Student: A phenylalanine sits on a loop of my target, a C40 family peptidase from Paenibacillus, right where a 64-residue minibinder meets it.

The target, possibly one domain of the protein: MNIQVKRKPKLTIKTSGEKIIKEGCKYLSTPYRWGAKPFQTSEFDCSSFVQFLYGRFRIIFPRTSREQCLLGEKVEKDQLKRGDLLFFTNRMRCKKKGIERVAHIAIFLGDNKMLHSCRYKGVTVSKFSEIINEAKQKRWSDYYLFARRLPDYMESLVGDNTSSAKKEYQVSVSTSARVTAGKRKKQKAGLI

The starting binder: MRNLSPEERERILAIIARVYGPGQLSNYDEENDPPLEFLMDRFGLPREQLVALIREVVARHRRQ

Predicted complex (target, then binder):
């Protein structure tokens, strides 16, 4: 990290996932458009919706879900909380490797529900268990990949501001947490 | 006009590229550019300076 970086902590948001969810619910029924322009509100795709919501709180998000999936800390499925970002593959990307499998993003609402902009429905609440491929009887949960949790305080997470993404590459090697993971619960200590 | 170090300039160009993404950079429409005001505010840059940076990002993308 370059210590000469002149960040202003006062761009911080005392935000929880609840503030993001509340803002997102104002846009229910907004139509879906693949490749929707960033920051317009007449239409969204899955990742431009999330980019817009965080932008309302002055947080710079990258345009694509494949870049968004690198932000924040990984969250195990059994530890999901409202506001966590959920990432999914699809039929066309499921054979790819790593983050190239990521095709969709949603915001967890708890109780088997998520808020997202999805094809055919636009901005809506969907159940994790909803069938989305009738021919193969596949549900959103069958395409689920992983989740990320963003800290309550954050700056831009793109480029040199994606310290959490950079931490993921380097911290997971240096923390040696894998050997002792079953013994100790991971804390959110680095967040804020 | 705000003075930008070469390092800061390259950081801002990289952030701009990621905000728009490759699809929007390929089809960039200067007359319909909703992120412009958000980025002006977030970077603290006057409109003309930011437009020049966006044009540079678009130009770099089209040379790829």
């Amino acid at each position: 990290m370059n210590i000469q970086v002149k960040r202003k902590p006062k761009l911080t948001i005392k935000t929880s996932g609840e503030k993001i969810i509340k803002e997102g619910c104002k846009y229910l029924s907004t139509p879906y458009r693949w490749g929707a322009k960033p920051f317009q509100t007449s239409e969204f795709d899955c990742s431009s919706f999330v980019q817009f919501l965080y932008g309302r709180f002055r947080i710079i998000f990258p345009r694509t879900s494949r870049e968004q999936c690198l932000l924040g800390e990984k969250v195990e499925k059994d530890q999901l909380k409202r506001g966590d970002l959920l990432f999914f593959t699809n039929r066309m990307r499921c054979k790819k490797k790593g983050i190239e499998r990521v095709a969709h993003i949603a915001i967890f609402l708890g109780d088997n529900k998520m808020l997202h902009s999805c094809r055919y429905k636009g901005v809506t609440v969907s159940k994790f268990s909803e069938i989305i491929n009738e021919a193969k009887q596949k549900r959103w949960s069958d395409y689920y990949l992983f989740a990320r949790r963003l800290p309550d305080y954050m700056e831009s997470l793109v480029g040199d501001n994606t310290s959490s993404a950079k931490k993921e590459y380097q911290v997971s090697v240096s923390t040696s947490a894998r050997v002792t993971a079953g013994k100790r619960k991971k804390q959110k200590a680095g967040l804020i | 006009m705000r003075n930008l170090s070469p390092e800061e300039r390259e950081r801002i160009l990289a952030i701009i590229a990621r905000v728009y993404g490759p699809g929007q950079l390929s089809n960039y429409d200067e007359e319909n550019d909703p992120p412009l005001e958000f980025l002006m505010d977030r970077f603290g840059l006057p409109r003309e300076q930011l437009v020049a940076l966006i044009r540079e990002v678009v130009a770099r993308h089209r040379r790829q």

What surrounds that ring?

Tutor: That is the target's Phe39. The site also takes in its Lys37, Pro38, Arg58 and Ile60 on loops, and Gln51, Gly55 and Glu67 on helices. Every structure and binding effect we discuss is computed, not measured.

Student: Take the mutant with D29Q and R42K. The binder's Asp29, on a loop, grazes the target's Lys37. Its Arg42, in helix 3, hydrogen-bonds to the target's Arg58 backbone and rests on Ile60.

Tutor: It is predicted to bind about as well, so the start remains the running best. The pose shifts, but Gln29 still grazes Lys37, and Lys42 keeps arginine's contacts, its charge close to Arg58's. Lysine seems an adequate substitute.

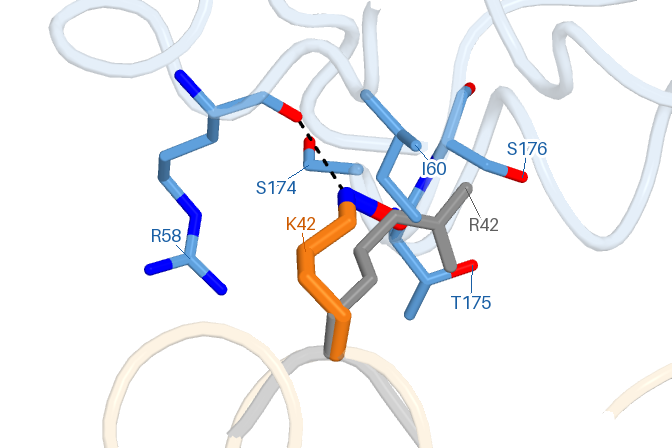
R42K near the target's Arg58 and Ile60, with the old binder laid onto the new pose, the old side chain gray, the new one orange and target residues blue. Each close-up shows one of several predicted models, with close polar atoms joined by dashes; the discussion ignores those that don't recur across predictions.

Student: What about R18M with P35I? In helix 1, Arg18 makes a salt bridge to the target's Glu67, a backbone hydrogen bond to Arg63 and a contact with Val158. Pro35, in helix 3, lies against the target's Pro38 and Phe39.

Tutor: That mutant is far less likely to bind, by the model, and has no reliable pose. Methionine cannot form a salt bridge, and isoleucine may crowd the target's loop, but either swap could be responsible.

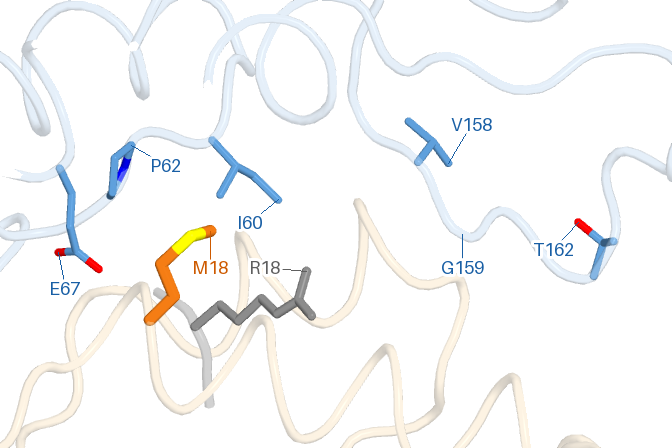
R18M beside the target's Pro62, Glu67 and Val158.

Student: And G21I with F43M? Gly21, on a binder loop, only brushes the target's Arg63, as Phe43 in helix 3 does Ile60.

Tutor: The pair is predicted to weaken binding greatly, leaving the binder's placement uncertain. Such faint contacts don't explain it. The binder's fold may need a flexible glycine, the phenylalanine ring, or both.

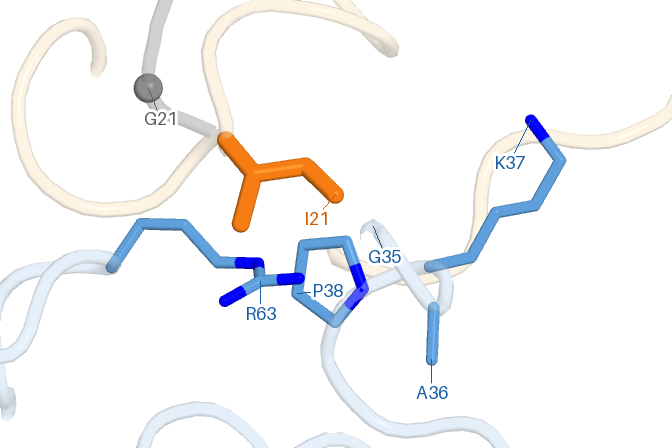
G21I laid onto the earlier pose, near the target's Gly35, Lys37 and Arg63.

Student: Gly23, in helix 2, has no lasting contact with the target. What does G23R do?

Tutor: It is level with the running best by the score and isn't kept. In a shifted pose, Arg23 lies against the target's Trp34 and Gly35, while the binder's Pro34 reaches Gln40 and its Arg42 reaches Ser156 and Leu157. Extra contact evidently need not help.

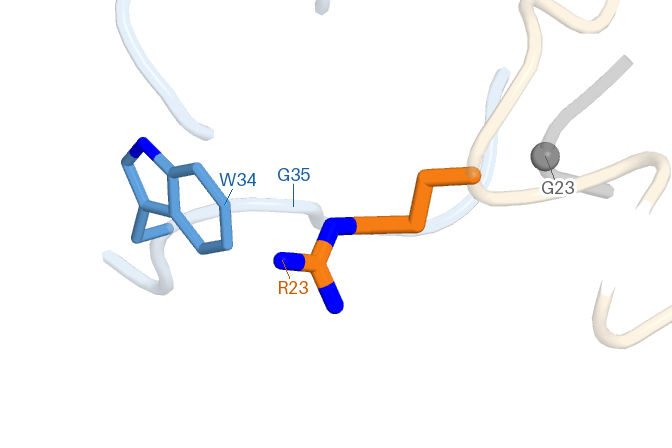
G23R next to the target's Trp34 and Gly35.

Student: Suppose F43R alone replaces the ring that skims the target's Ile60.

Tutor: It underperforms badly in silico, and no dependable pose emerges. I infer that a charge is unwelcome in these greasy surroundings, or that Phe43 supports the binder's own core.

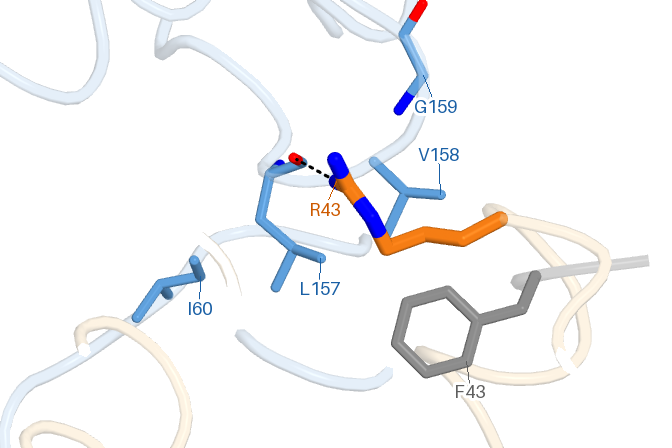
F43R near the target's Ile60, Leu157 and Val158.

Student: How about N27E and P35W? Asn27, in helix 2, lightly touches the target's Lys37, and Pro35 sits on its Pro38 and Phe39.

Tutor: This mutant is predicted to bind far worse, and the model cannot place it with confidence. Both mutants with a bulkier residue 35 fare poorly, which suggests limited room, though each carries another swap.

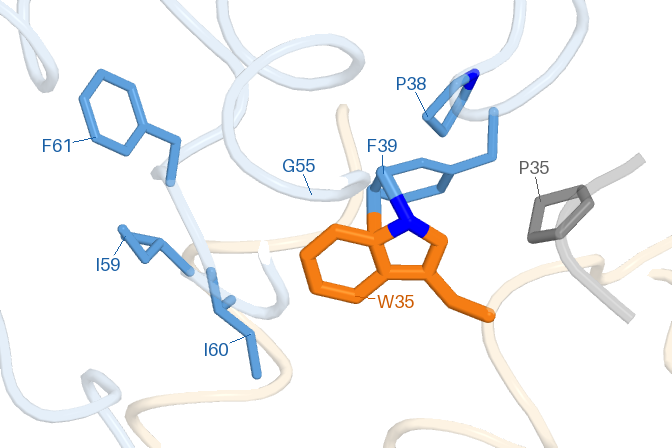
P35W beside the target's Pro38, Phe39 and Ile60.

Student: Now G23R with Q24E, both in helix 2. Gly23 has no stable partner, while Gln24 hydrogen-bonds to the target's Gly35 backbone and leans on Lys37 and Pro38.

Tutor: The mutant is predicted to bind better and becomes the running best. As the pose adjusts, Glu24 keeps the packing and trades the hydrogen bond for a salt bridge with Lys37. Arg23 meets the target's Trp34 and Gly35, and the binder's Asn32 gains a backbone hydrogen bond with Lys37. Since G23R alone was neutral, the new charge pair probably makes the difference, though Glu24 is untested without Arg23.

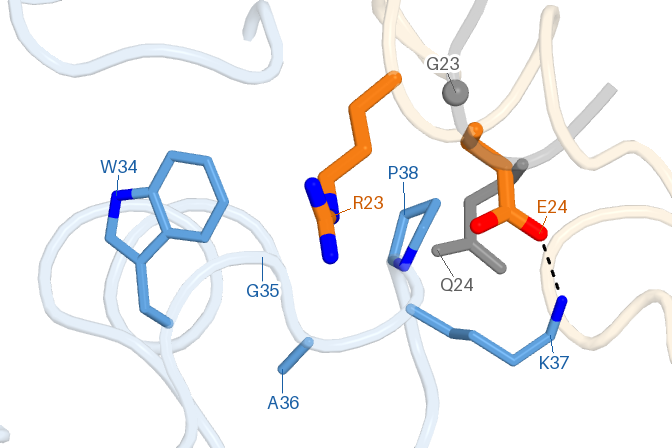
Q24E and G23R along the target's Trp34, Gly35, Lys37 and Pro38.

Student: The binder's Phe38, in helix 3, nestles among the target's Phe39, Gly55, Arg58 and Ile60. What happens with F38L?

Tutor: It is far inferior by the score. Leu38 holds Phe39 and Ile60 but misses Gly55 and Arg58, and the binder shifts so that its Ile15 leaves Ile60 for Gly159. Leucine is probably too small to span the patch.

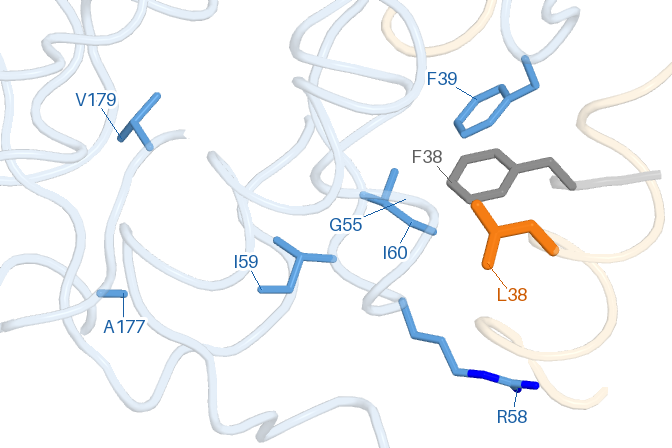
F38L among the target's Phe39, Gly55, Arg58 and Ile60.

Student: And F38Y, adding a hydroxyl to the ring that touches those same residues?

Tutor: It is predicted to weaken binding, though less severely. Tyr38 packs against the target's Phe39, Gly55 and Ile60 and hydrogen-bonds to the Gly55 backbone, but the pose moves and it loses Arg58. Fitting in the hydroxyl may cost more than its bond repays.

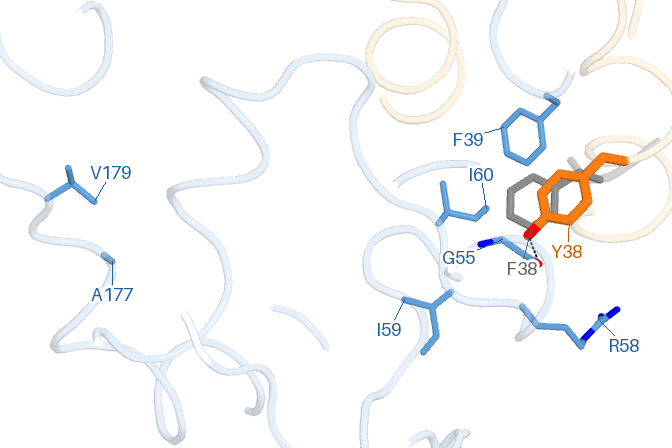
F38Y with the target's Phe39, Gly55, Arg58 and Ile60.

Student: What of P34R? That proline, on a binder loop, contacts the target's Lys37 and Phe39.

Tutor: Predicted binding hardly changes, and the swap is dropped. Arg34 lies on the target's Phe39 and Gln40, while both it and the binder's Asn32 let go of Lys37 in the altered pose. Those contacts appear negotiable.

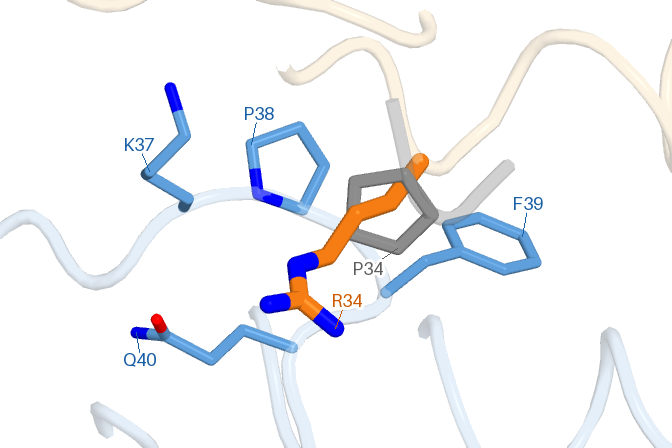
P34R near the target's Lys37, Phe39 and Gln40.

Student: Consider F38M, a flexible chain for the ring between the target's Phe39, Gly55, Arg58 and Ile60.

Tutor: By the model, it is much less likely to bind. The pose shifts and Met38, like leucine, reaches only Phe39 and Ile60. Being hydrophobic seems insufficient without a broad, flat face.

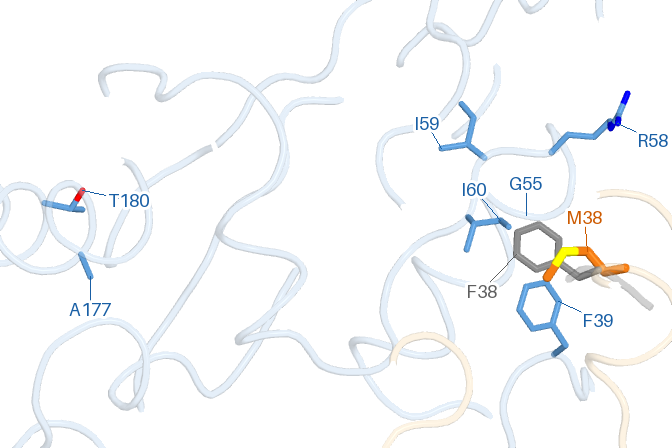
F38M amid the target's Phe39, Gly55, Arg58 and Ile60.

Student: Val19, in helix 1, has just a backbone hydrogen bond with the target's Gln51. How does V19F fare?

Tutor: It outperforms the running best in silico and takes its place. Phe19 keeps that bond and packs against the target's Pro38, Phe39, Gln51 and Ile60, probably filling space that valine left empty. With the change in pose, the binder's Phe43 settles on Ile60, and its Arg18 touches Glu67 without the salt bridge.

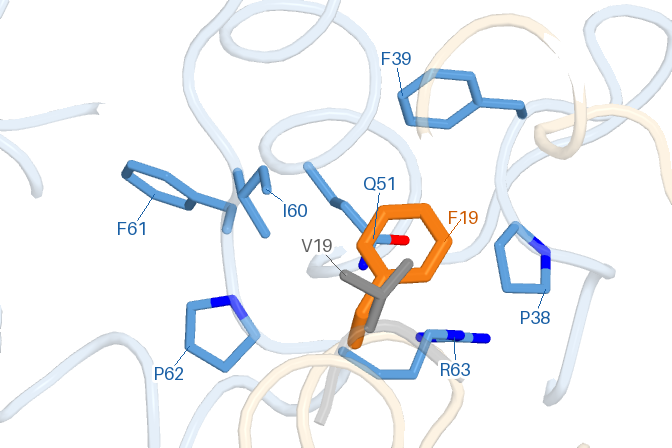
V19F among the target's Pro38, Phe39, Gln51 and Ile60.

Student: What does P35S do to the binder's proline lying against the target's Pro38 and Phe39?

Tutor: It is predicted to strengthen binding, so this mutant is now the running best. Ser35 touches only Phe39. The binder resettles: its Arg18 regains the Glu67 salt bridge, its Pro34 reaches Gln40, and its Asn32 loses the hydrogen bond with Lys37. A small residue may allow better seating, consistent with the isoleucine and tryptophan mutants.

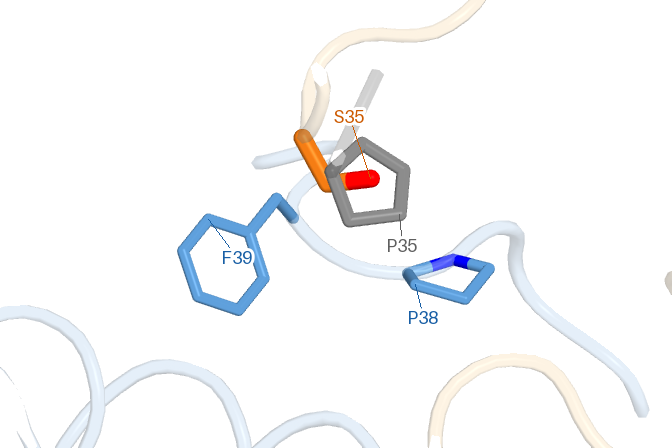
P35S beside the target's Pro38 and Phe39.

Student: What about F38L on this background, where Phe38 still meets the target's Phe39, Gly55, Arg58 and Ile60?

Tutor: Again it is predicted to bind far worse. The pose moves, Leu38 keeps only Phe39 and Gly55, and the binder's Ile15 comes off Ile60. Phe19 apparently cannot cover for the missing ring.

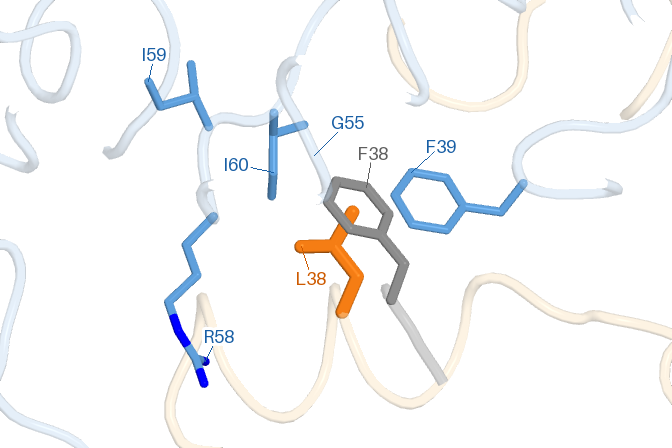
F38L facing the target's Phe39, Gly55, Arg58 and Ile60.

Student: Take I15L with R42M. Ile15, in helix 1, rests on the target's Ile60. Arg42 packs against Ile60 and the like-charged Arg58, hydrogen-bonding to the latter's backbone.

Tutor: The mutant performs about equally in silico, so the running best stands. After a shift, Leu15 touches the target's Leu157 instead, and Met42 keeps the packing without the hydrogen bond. The binder's Arg18 loses its salt bridge, and its Phe38 loses Arg58. Relief from charge repulsion might offset these losses.

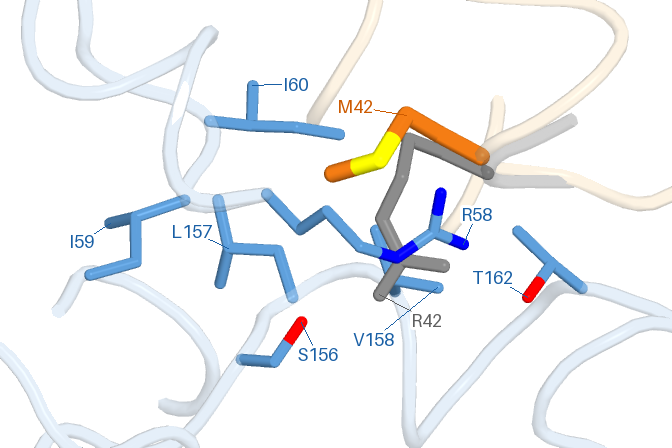
R42M near the target's Arg58, Ile60 and Leu157.

Student: And R11F with F38Q? Arg11, in helix 1, scarcely reaches the target's Asp160, while Phe38 covers Phe39, Gly55, Arg58 and Ile60.

Tutor: It is much inferior by the score, with no trustworthy pose. Given the other swaps at 38, I suspect polar glutamine on a greasy patch, but R11F may contribute.

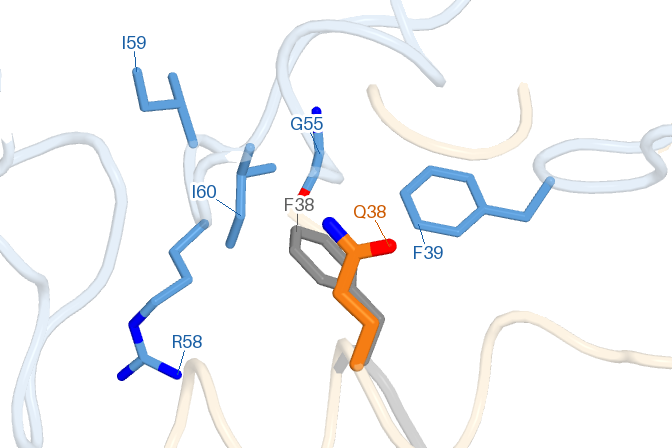
F38Q laid onto the earlier pose, among the target's Phe39, Gly55, Arg58 and Ile60.

Student: How about R42P, replacing the arginine that holds the target's Arg58 backbone and packs on Arg58 and Ile60?

Tutor: That mutant is less likely to bind, by the model. The binder moves, Pro42 touches the target's Ile60 and Val158, and the binder's Arg18 loses its salt bridge. The methionine mutant tolerated losing both that bridge and the hydrogen bond, so proline more likely hurts by distorting helix 3.

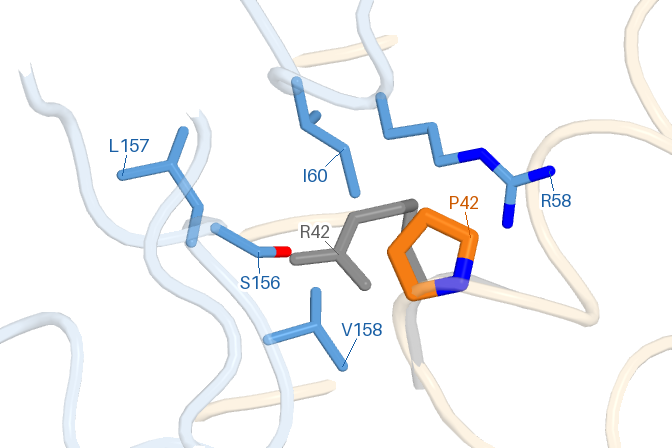
R42P near the target's Arg58, Ile60 and Val158.

Student: What about F19L with L39A? Phe19 contacts the target's Pro38, Phe39, Gln51 and Ile60. The binder's Leu39, in helix 3, just grazes Ile60.

Tutor: Together they are predicted to weaken binding sharply. Leu19 retains only the target's Phe39 and the Gln51 hydrogen bond, and Ala39 makes no consistent contact. In the new pose, the binder's Glu24 pairs with Arg63 instead of Lys37. Losing the ring plausibly matters, but alanine may also hollow out the binder's core.

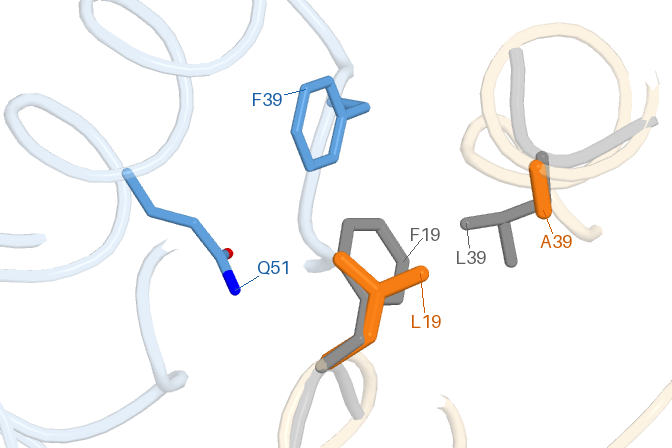
F19L and L39A near the target's Phe39 and Gln51, with the old binder laid onto the new pose.

Student: Which design comes out on top?

Tutor: The one carrying V19F, G23R, Q24E and P35S. It is predicted to bind far better than the start, with a confidently modelled interface.

Its sequence: MRNLSPEERERILAIIARFYGPRELSNYDEENDPSLEFLMDRFGLPREQLVALIREVVARHRRQ

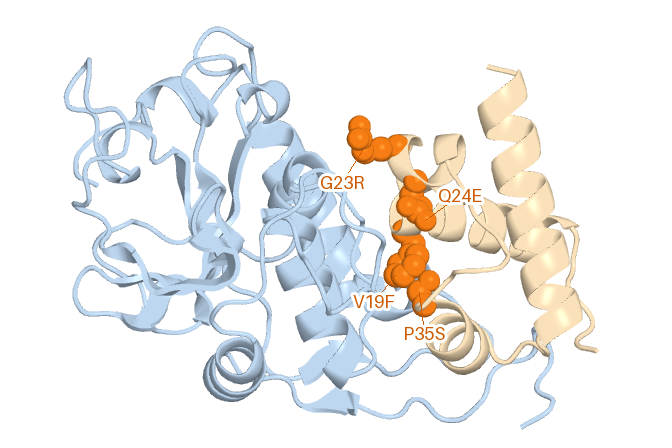
The final complex, with the target pale blue, the binder pale orange and side chains that differ from the start as orange spheres.

Student: So what does this target want from a binder?

Tutor: The predictions favor phenylalanines at binder positions 19 and 38, both against the target's Phe39 and Ile60. They also favor glutamate at 24, facing Lys37 and tested alongside Arg23, and a small serine at 35. Phe43 is best kept, as, on weaker evidence, are Gly21 and the Arg18 that pairs with the target's Glu67. Binder position 34 accepts arginine, and 42 appears to accept other long side chains.

The predictions count against leucine, methionine and even tyrosine at 38, arginine at 43, proline at 42 and, less certainly, bulk at 35.